# Designing an antibody Fv against a DUF7344 protein

The binder covers a largely helical surface of a DUF7344 domain-containing protein from Halobacteriales. Nonpolar side chains from two stretches of the target sequence meet there, with charged residues alongside. Every structure and binding change described here comes from computer prediction, and none is measured in the lab.

Target: MAVEHGEGLPGHVVDDLLASPRRRRLLGILRREDRPVCLTELATELAAAGPDGSTEAVSAAERRAVEARLREEDVPKLLATDVVAYDSTLDALSLSGSAAQVEPRLADEP

Starting design: VH: QVQLVQSGAEVKKPGASVKVSCKASGYTFTKYVLHWVRQAPGQGLEWMGYIFQGISFIKYNEKFKGKATMTSDTSASTAYMELSSLRSDDTAVYYCARPQTPIGAELAYWGQGTTVTVSS VL: DIVMTQSPSTLSASVGDRVTITCKASQSIRKQLAWYQQKPGKAPKLLISDASTLQSGVPSRFSGSGSGTEFTLTISSLQPDDFATYFCQQALNMRITFGQGTKLEIK

Structure prediction before any mutation:
Amino acid sequence: MAVEHGEGLPGHVVDDLLASPRRRRLLGILRREDRPVCLTELATELAAAGPDGSTEAVSAAERRAVEARLREEDVPKLLATDVVAYDSTLDALSLSGSAAQVEPRLADEP
Amino acid sequence: QVQLVQSGAEVKKPGASVKVSCKASGYTFTKYVLHWVRQAPGQGLEWMGYIFQGISFIKYNEKFKGKATMTSDTSASTAYMELSSLRSDDTAVYYCARPQTPIGAELAYWGQGTTVTVSS
Amino acid sequence: DIVMTQSPSTLSASVGDRVTITCKASQSIRKQLAWYQQKPGKAPKLLISDASTLQSGVPSRFSGSGSGTEFTLTISSLQPDDFATYFCQQALNMRITFGQGTKLEIK
């Protein structure tokens, strides 16, 4: 029997992380940008993907609502599993060590 | 008022196991990771891992994988650390600690510590 | 794993002295560094987060600085209550490692 030290994320954790369309899109943005992206920028882009697809049409209220949801629901799960890292100086997220375990399942994300 | 109250001191023989508890109050238990840290007599601090009930995730320091088992009881707001196959070098004070932010590592709140002594 | 190396291991000083404790990381941890104070028989107490952010209730004589791989904790005028062991700690990617500690003793 193989010892499973240093194994990646449990299957149910990966399933939970990727169950949310918002989290899949967030991870897709981070993959595309390949740099730290601030939460305000992420929230704006995620809000735009919903209604009109244009970031100029996103109201401050829409952006704040999405940003609050990210901070309260999505970011804690992504941080705790090391799929993303947070930079407090930039208030930004980037992909981190466990991201490789979820990235193959993001093939359909823009 | 955030509080972490741990179970009392334990004296065990080699080969036994022990389960240390950490009861949390003053905050939403499932919103914060809870870390475990040990300190052998006269030694520094050694991180053991954390548990996060928000996604039912546990991260172990690889050194303690197989030795330590972290669990929790959300209805009792209590975390547990079980140590198996105890050896004399498992003698230490074991702390639970909560970060300042929900998913953080800057450990702002600490339990009082549980001394586990393993002797023949 | 990121190794945190503190210096000195033991520091003898008098009340009123300015003391500096150094912590080096084996790779860049940006500003992901905390400082703790521990007195005998007690749990560690968080003093500083994010390299330089002083925790509520911590006296202003404590300060932290640094980024990348080198960090310092400074006590500007040592008080009797400050004799303790001090630990630095990094948390890059939620992986905690501690320095070995610096025992600050009364001269």

Residues are numbered sequentially along each chain, not by an antibody scheme. Binder residues are marked VH or VL, and unmarked residues belong to the target.

At the start, CDR-H2 supplies most of the contacts. VH Y50 hydrogen-bonds to the backbone of A80, while VH F52, VH I55 and VH F57 lie across the surrounding surface. From CDR-H3, VH I103 joins them. Each round mutates the best design so far, called the working design, and is compared with it.

## 1. VL R30->S and VL N93->F

VL R30, in CDR-L1, only grazes D87, and VL N93, in CDR-L3, has no consistent target contact. In the prediction, this pair seems strongly unfavorable to binding, so the starting design stays.

No reliable bound arrangement emerges. Removing a positive charge near D87 may cost an attraction, or the phenylalanine may disturb its loop, but the effects cannot be separated.

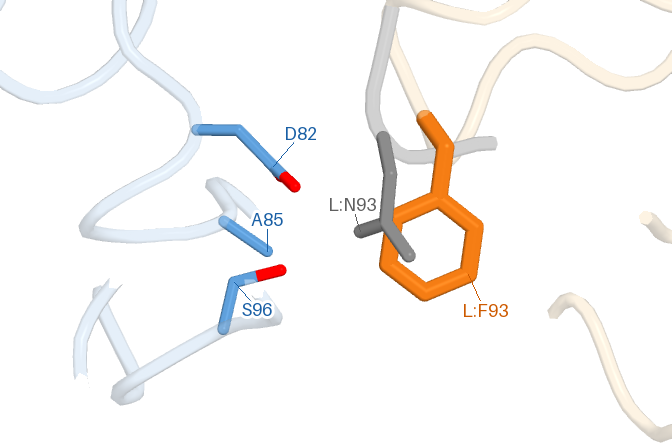
VL N93->F is shown with the old side chain in gray, the new one in orange, and target D82, A85 and S96 in blue. The close-ups each come from a single predicted structure, whose polar contacts are dashed; the description keeps to bonds found in a majority of the models.

## 2. VH Y50->F and VH I103->F

VH Y50 hydrogen-bonds to the A80 backbone, and VH I103 rests on P76, L79 and A80. The predicted change in binding is a large decrease, and the pair is dropped.

The variant cannot be placed on the target with confidence. Phenylalanine lacks the hydroxyl of tyrosine and is bulkier than isoleucine, so either a lost bond or crowding could be responsible.

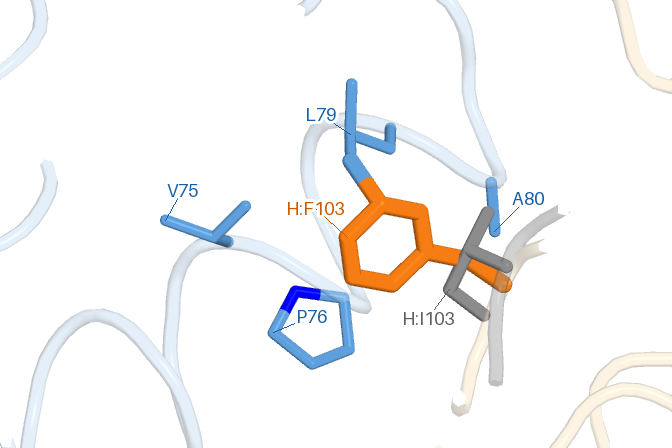
VH I103->F is shown beside target V75, P76, L79 and A80.

## 3. VH F57->E and VL Q32->V

VH F57 covers L9, P10, A80 and T81, whereas VL Q32, in CDR-L1, has no regular partner. Against the target, these mutations make for a much worse predicted binder and are discarded.

The binding geometry becomes uncertain. Burying a carboxylate against a mostly nonpolar patch is usually costly, which makes glutamate the likelier cause, although the valine may contribute.

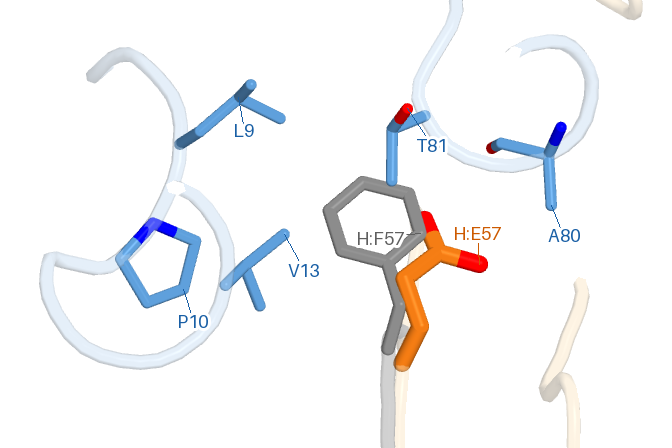
VH F57->E is overlaid on the earlier pose, near target L9, P10, V13, A80 and T81.

## 4. VH F57->Y

The same ring, lying on L9, P10, A80 and T81, now receives a hydroxyl. Predicted affinity following this mutation turns out higher, and VH Y57 enters the working design.

Tyrosine keeps those contacts and also reaches V13. It probably preserves the flat aromatic face that suits proline and leucine while covering a little more of the patch.

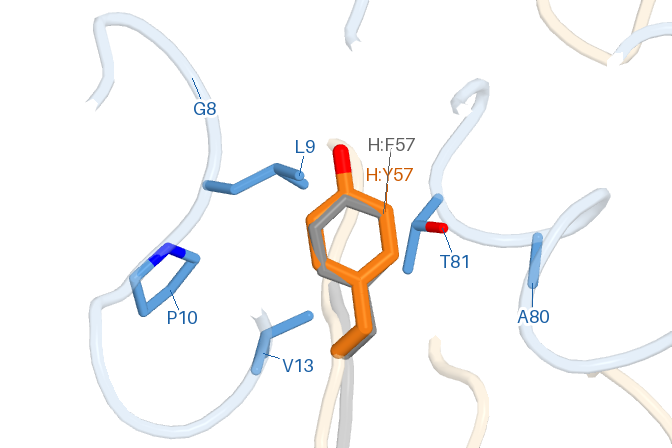
VH F57->Y is shown with target L9, P10, V13, A80 and T81.

## 5. VH K31->T and VH I55->H

VH K31, in CDR-H1, brushes E72, while VH I55 sits among V13, D16, L17 and K77. This variant is expected to lose much of its affinity, and it is set aside.

Its contacts cannot be read reliably. A polar, flat histidine may fit poorly against V13 and L17, and losing the lysine may also weaken an attraction to E72.

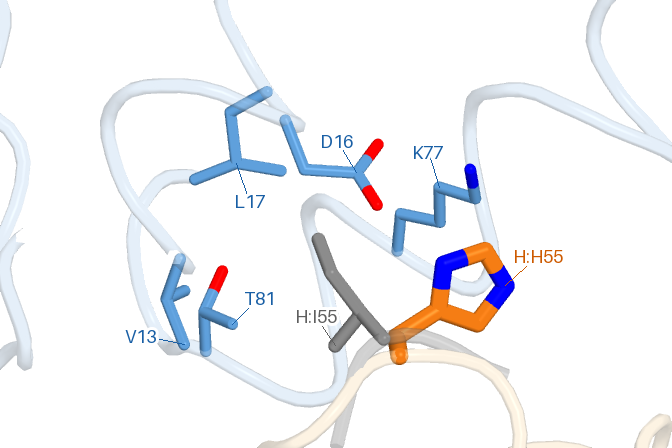
VH I55->H is overlaid on the earlier pose, among target V13, D16, L17, K77 and T81.

## 6. VH G54->A and VL M94->L

VH G54, in CDR-H2, lies just within reach of K77, and VL M94, in CDR-L3, makes no lasting contact. The pair seems favorable to modelled binding, and both mutations are carried forward.

VH A54 still only grazes K77, and VL L94 now lightly meets L79 and A80. Such slight contacts explain little. Alanine may stiffen its loop, or leucine may fit the nonpolar edge better, but neither is tested alone.

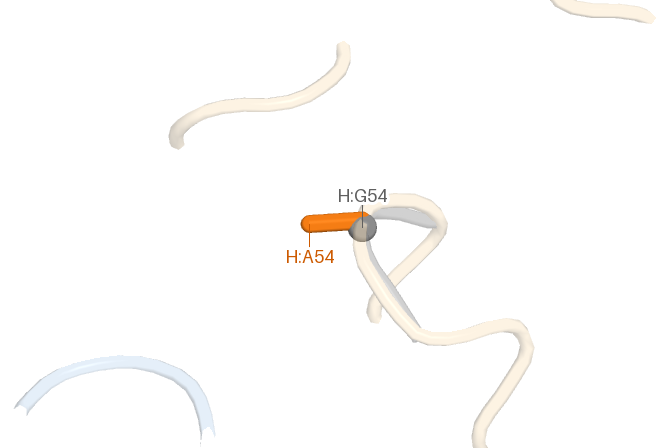
VH G54->A is shown with no target residue close enough to draw.

## 7. VH I55->L

VH I55 nestles against V13, D16, L17 and K77, and this mutation moves the branch point of its side chain. The computed change in binding is essentially none, so isoleucine stays.

Leucine retains D16, L17 and K77, loses V13, and makes a backbone hydrogen bond to H12. Its matching size and nonpolar character probably make it an adequate substitute.

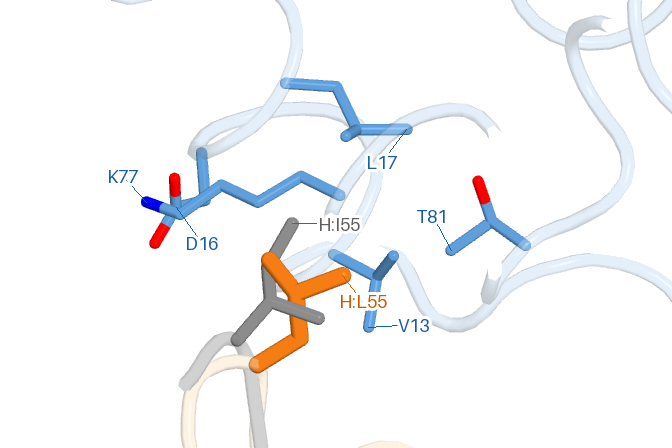
VH I55->L is shown among target V13, D16, L17, K77 and T81.

## 8. VH I103->T

VH I103 presents a hydrocarbon surface to P76, L79 and A80. Threonine here makes for a worse predicted binder and is not kept.

It touches the same residues, and elsewhere VH I55 gains T81 and VH P102 gains P76. The contacts alone therefore do not explain the loss. A smaller, more polar side chain probably gains less from burial on this nonpolar patch.

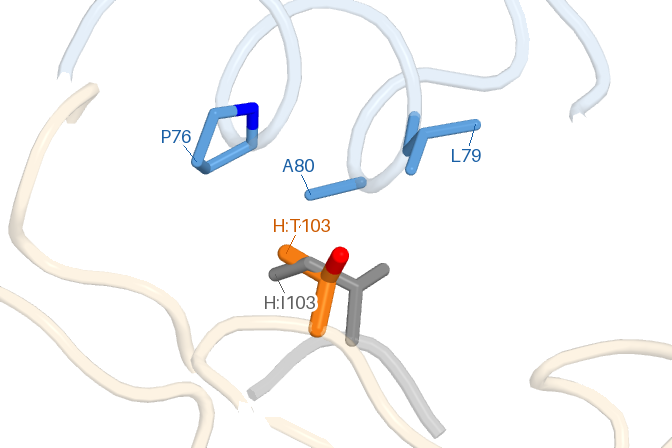
VH I103->T is shown against target P76, L79 and A80.

## 9. VH F52->N and VH S56->D

In the working design, VH F52 lies on P76, K77 and A80, and VH S56, also in CDR-H2, makes a backbone hydrogen bond to H12. Computed affinity following these mutations turns out far lower, and both are dropped.

No dependable complex is predicted. Asparagine probably cannot replace the broad face of the ring, although the added charge of aspartate may also matter.

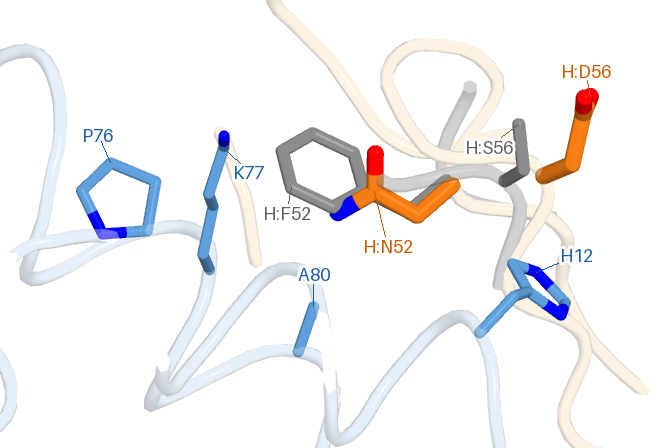
VH F52->N and VH S56->D are overlaid on the earlier pose, with target H12, P76, K77 and A80.

## 10. VH F52->M

This time the ring over P76, K77 and A80 is replaced on its own. The variant is predicted to lose affinity sharply, so phenylalanine remains.

The Fv's position on the target is again unresolved. Methionine is nonpolar but flexible, which suggests that this site needs the shape and rigidity of a ring as well as hydrophobicity.

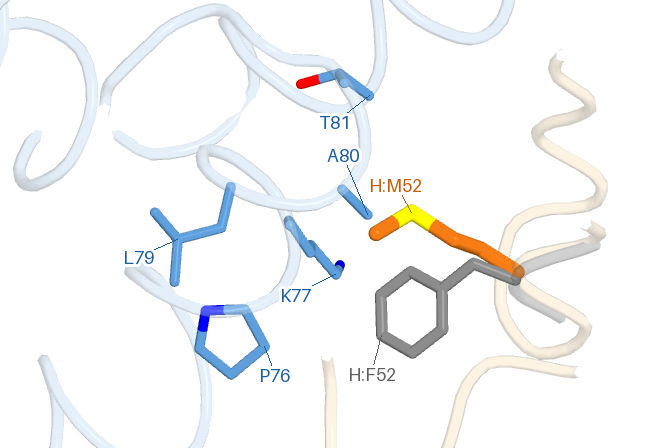
VH F52->M is overlaid on the earlier pose, near target P76, K77, L79, A80 and T81.

## 11. VH I55->T

VH I55, in contact with V13, D16, L17 and K77, becomes another beta-branched residue. Placed in the working design, threonine seems highly unfavorable to predicted binding and is rejected.

There is no trustworthy pose to inspect. Since leucine is tolerated, nonpolar bulk appears to matter more here than the position of the branch.

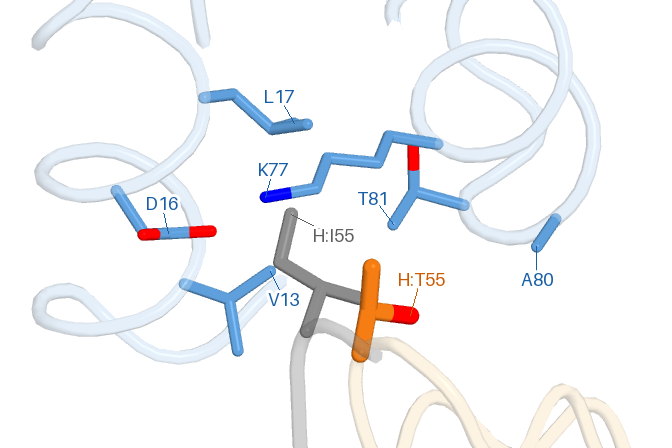
VH I55->T is shown with target V13, D16, L17, K77, A80 and T81.

## 12. VH Y50->L

VH Y50 reaches the backbone of A80 through a hydrogen bond. The modelled change in binding is a steep decrease, and tyrosine is retained.

The variant finds no convincing placement. Leucine is shorter and its side chain cannot hydrogen-bond, so this working design may depend on the link to A80. That reading also fits round 2.

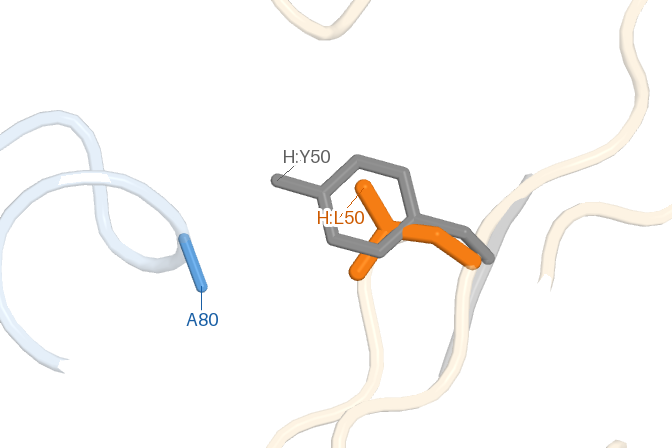
VH Y50->L is shown beside target A80.

## 13. VH Y50->F and VH Y57->I

VH Y50 bonds to the A80 backbone, and VH Y57 spans L9, P10, V13, A80 and T81. Replacing both makes for a far worse binder in the prediction, and neither mutation is kept.

The new contacts are too uncertain to interpret. One mutation removes a bonding hydroxyl and the other an aromatic face, and either loss could account for the result.

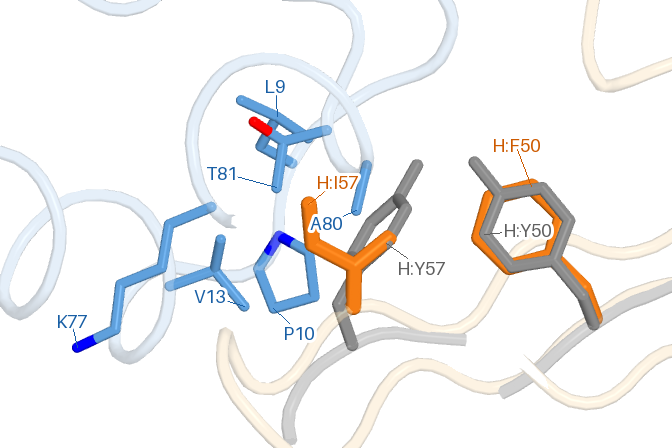
VH Y57->I and VH Y50->F are overlaid on the earlier pose, with target L9, P10, V13, K77, A80 and T81.

## 14. VH I55->K

The neighbors of VH I55 are mixed: nonpolar V13 and L17, acidic D16 and basic K77. Predicted affinity with lysine turns out much lower, so the working design is unchanged.

No well-defined complex results. Lysine could in principle pair with D16, but burying its charge near V13, L17 and the like-charged K77 probably costs more.

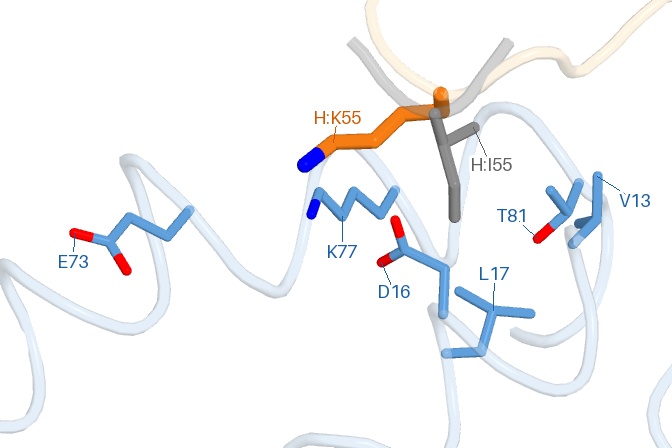
VH I55->K is overlaid on the earlier pose, among target V13, D16, L17, E73, K77 and T81.

## 15. VH G104->T

VH G104 follows VH I103 in CDR-H3 and has no stable contact with the target. The threonine variant is predicted to gain affinity, and it becomes the working design.

VH T104 rests against Y86. Next door, VH I103 gives up A80 but gains R71 and V75, while VH Y50 adds close packing with A80. The benefit likely combines the new side-chain contact with a resettling of the loop.

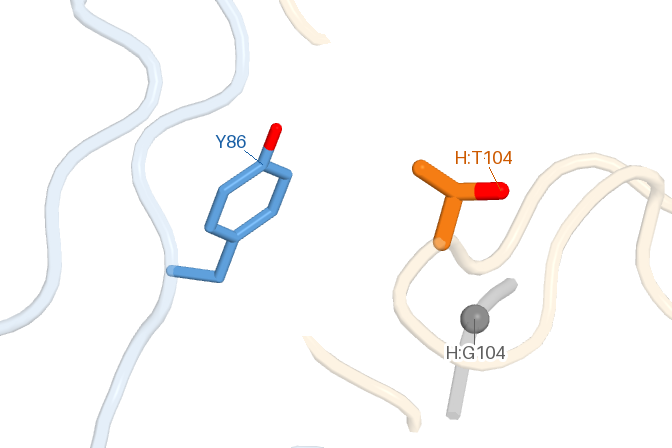
VH G104->T is shown near target Y86, with the old binder laid onto the new pose.

## 16. VH Y50->L

The mutation from round 12 returns, with VH Y50 now both pressing on A80 and bonding to its backbone. In this working design, it seems inconsequential for predicted binding, and tyrosine stays.

VL and VH differ from the round 12 variant only at VH T104. The leucine makes no persistent contact, but VH K59 takes up a hydrogen bond to the A80 backbone. That substitute bond and the broader grip of CDR-H3 may make tyrosine dispensable. A mutation's effect depends on the design that receives it.

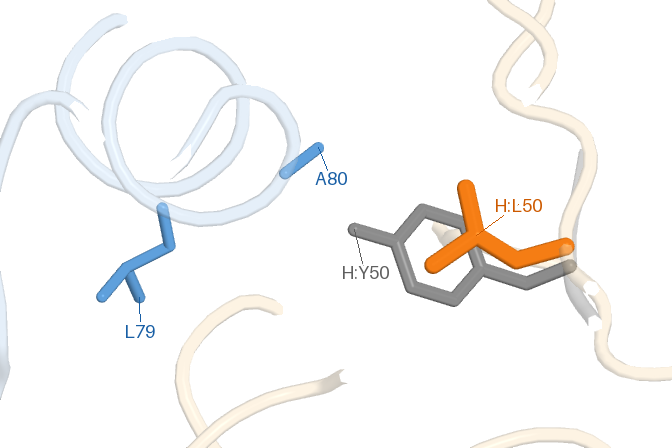
VH Y50->L is shown with target L79 and A80.

## 17. VH A54->G and VH I55->L

VH A54 skims D16 and K77, and VH I55 sits against V13, D16, L17 and K77. The predicted change in binding is negligible, and the pair is not adopted.

Glycine still grazes K77, and leucine keeps the partners of isoleucine. This agrees with round 7 and hints that the alanine methyl is not essential, although opposing effects could cancel.

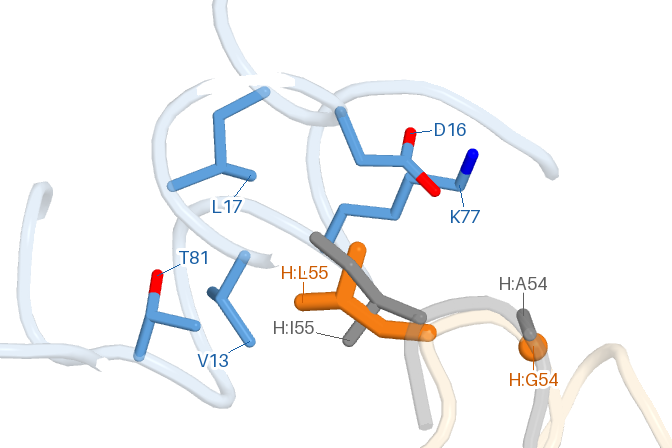
VH I55->L and VH A54->G are shown with target V13, D16, L17, K77 and T81.

## The final design

The best design is the one from round 15, carrying VH G54->A, VH F57->Y, VH G104->T and VL M94->L. It is predicted to bind far better than the start, and its interface is modelled with confidence.

Final design: VH: QVQLVQSGAEVKKPGASVKVSCKASGYTFTKYVLHWVRQAPGQGLEWMGYIFQAISYIKYNEKFKGKATMTSDTSASTAYMELSSLRSDDTAVYYCARPQTPITAELAYWGQGTTVTVSS VL: DIVMTQSPSTLSASVGDRVTITCKASQSIRKQLAWYQQKPGKAPKLLISDASTLQSGVPSRFSGSGSGTEFTLTISSLQPDDFATYFCQQALNLRITFGQGTKLEIK

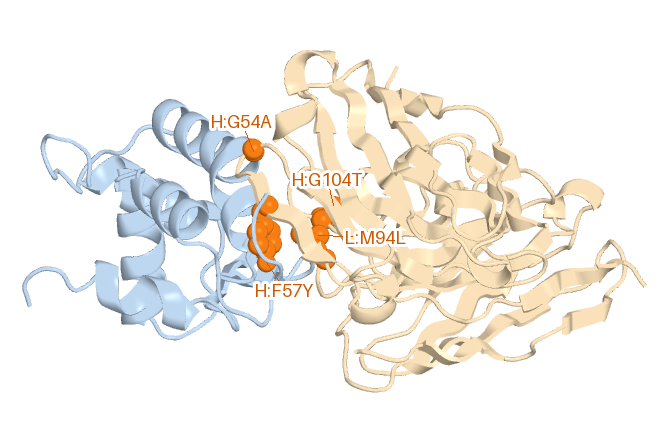
The whole complex is shown with the target in pale blue, the binder in pale orange, and side chains that differ from the start as orange spheres.

## What this target wants from a binder

The predictions favor a closely fitted, mostly nonpolar core built from CDR-H2 and CDR-H3. They prefer phenylalanine at VH 52 over P76, K77 and A80, tyrosine at VH 57 over L9 and P10, and isoleucine or leucine at VH 55 beside L17. In CDR-H3, they favor isoleucine at VH 103 against P76 and L79, and threonine at VH 104 to reach Y86. A hydrogen bond to the A80 backbone also appears useful, whether it comes from VH Y50 or, in one variant, VH K59.

Around this core, the final model has salt bridges from VH K31 to E72, VH K65 to E7 and VL R30 to D87, while VL L94 lies on L79 and A80. Their individual worth is untested.

The predictions argue against polar or charged replacements at VH 55, a smaller polar residue at VH 103, and loss of the ring at VH 52. Removing the ring at VH 57 also looks risky, though that evidence comes only from paired mutations.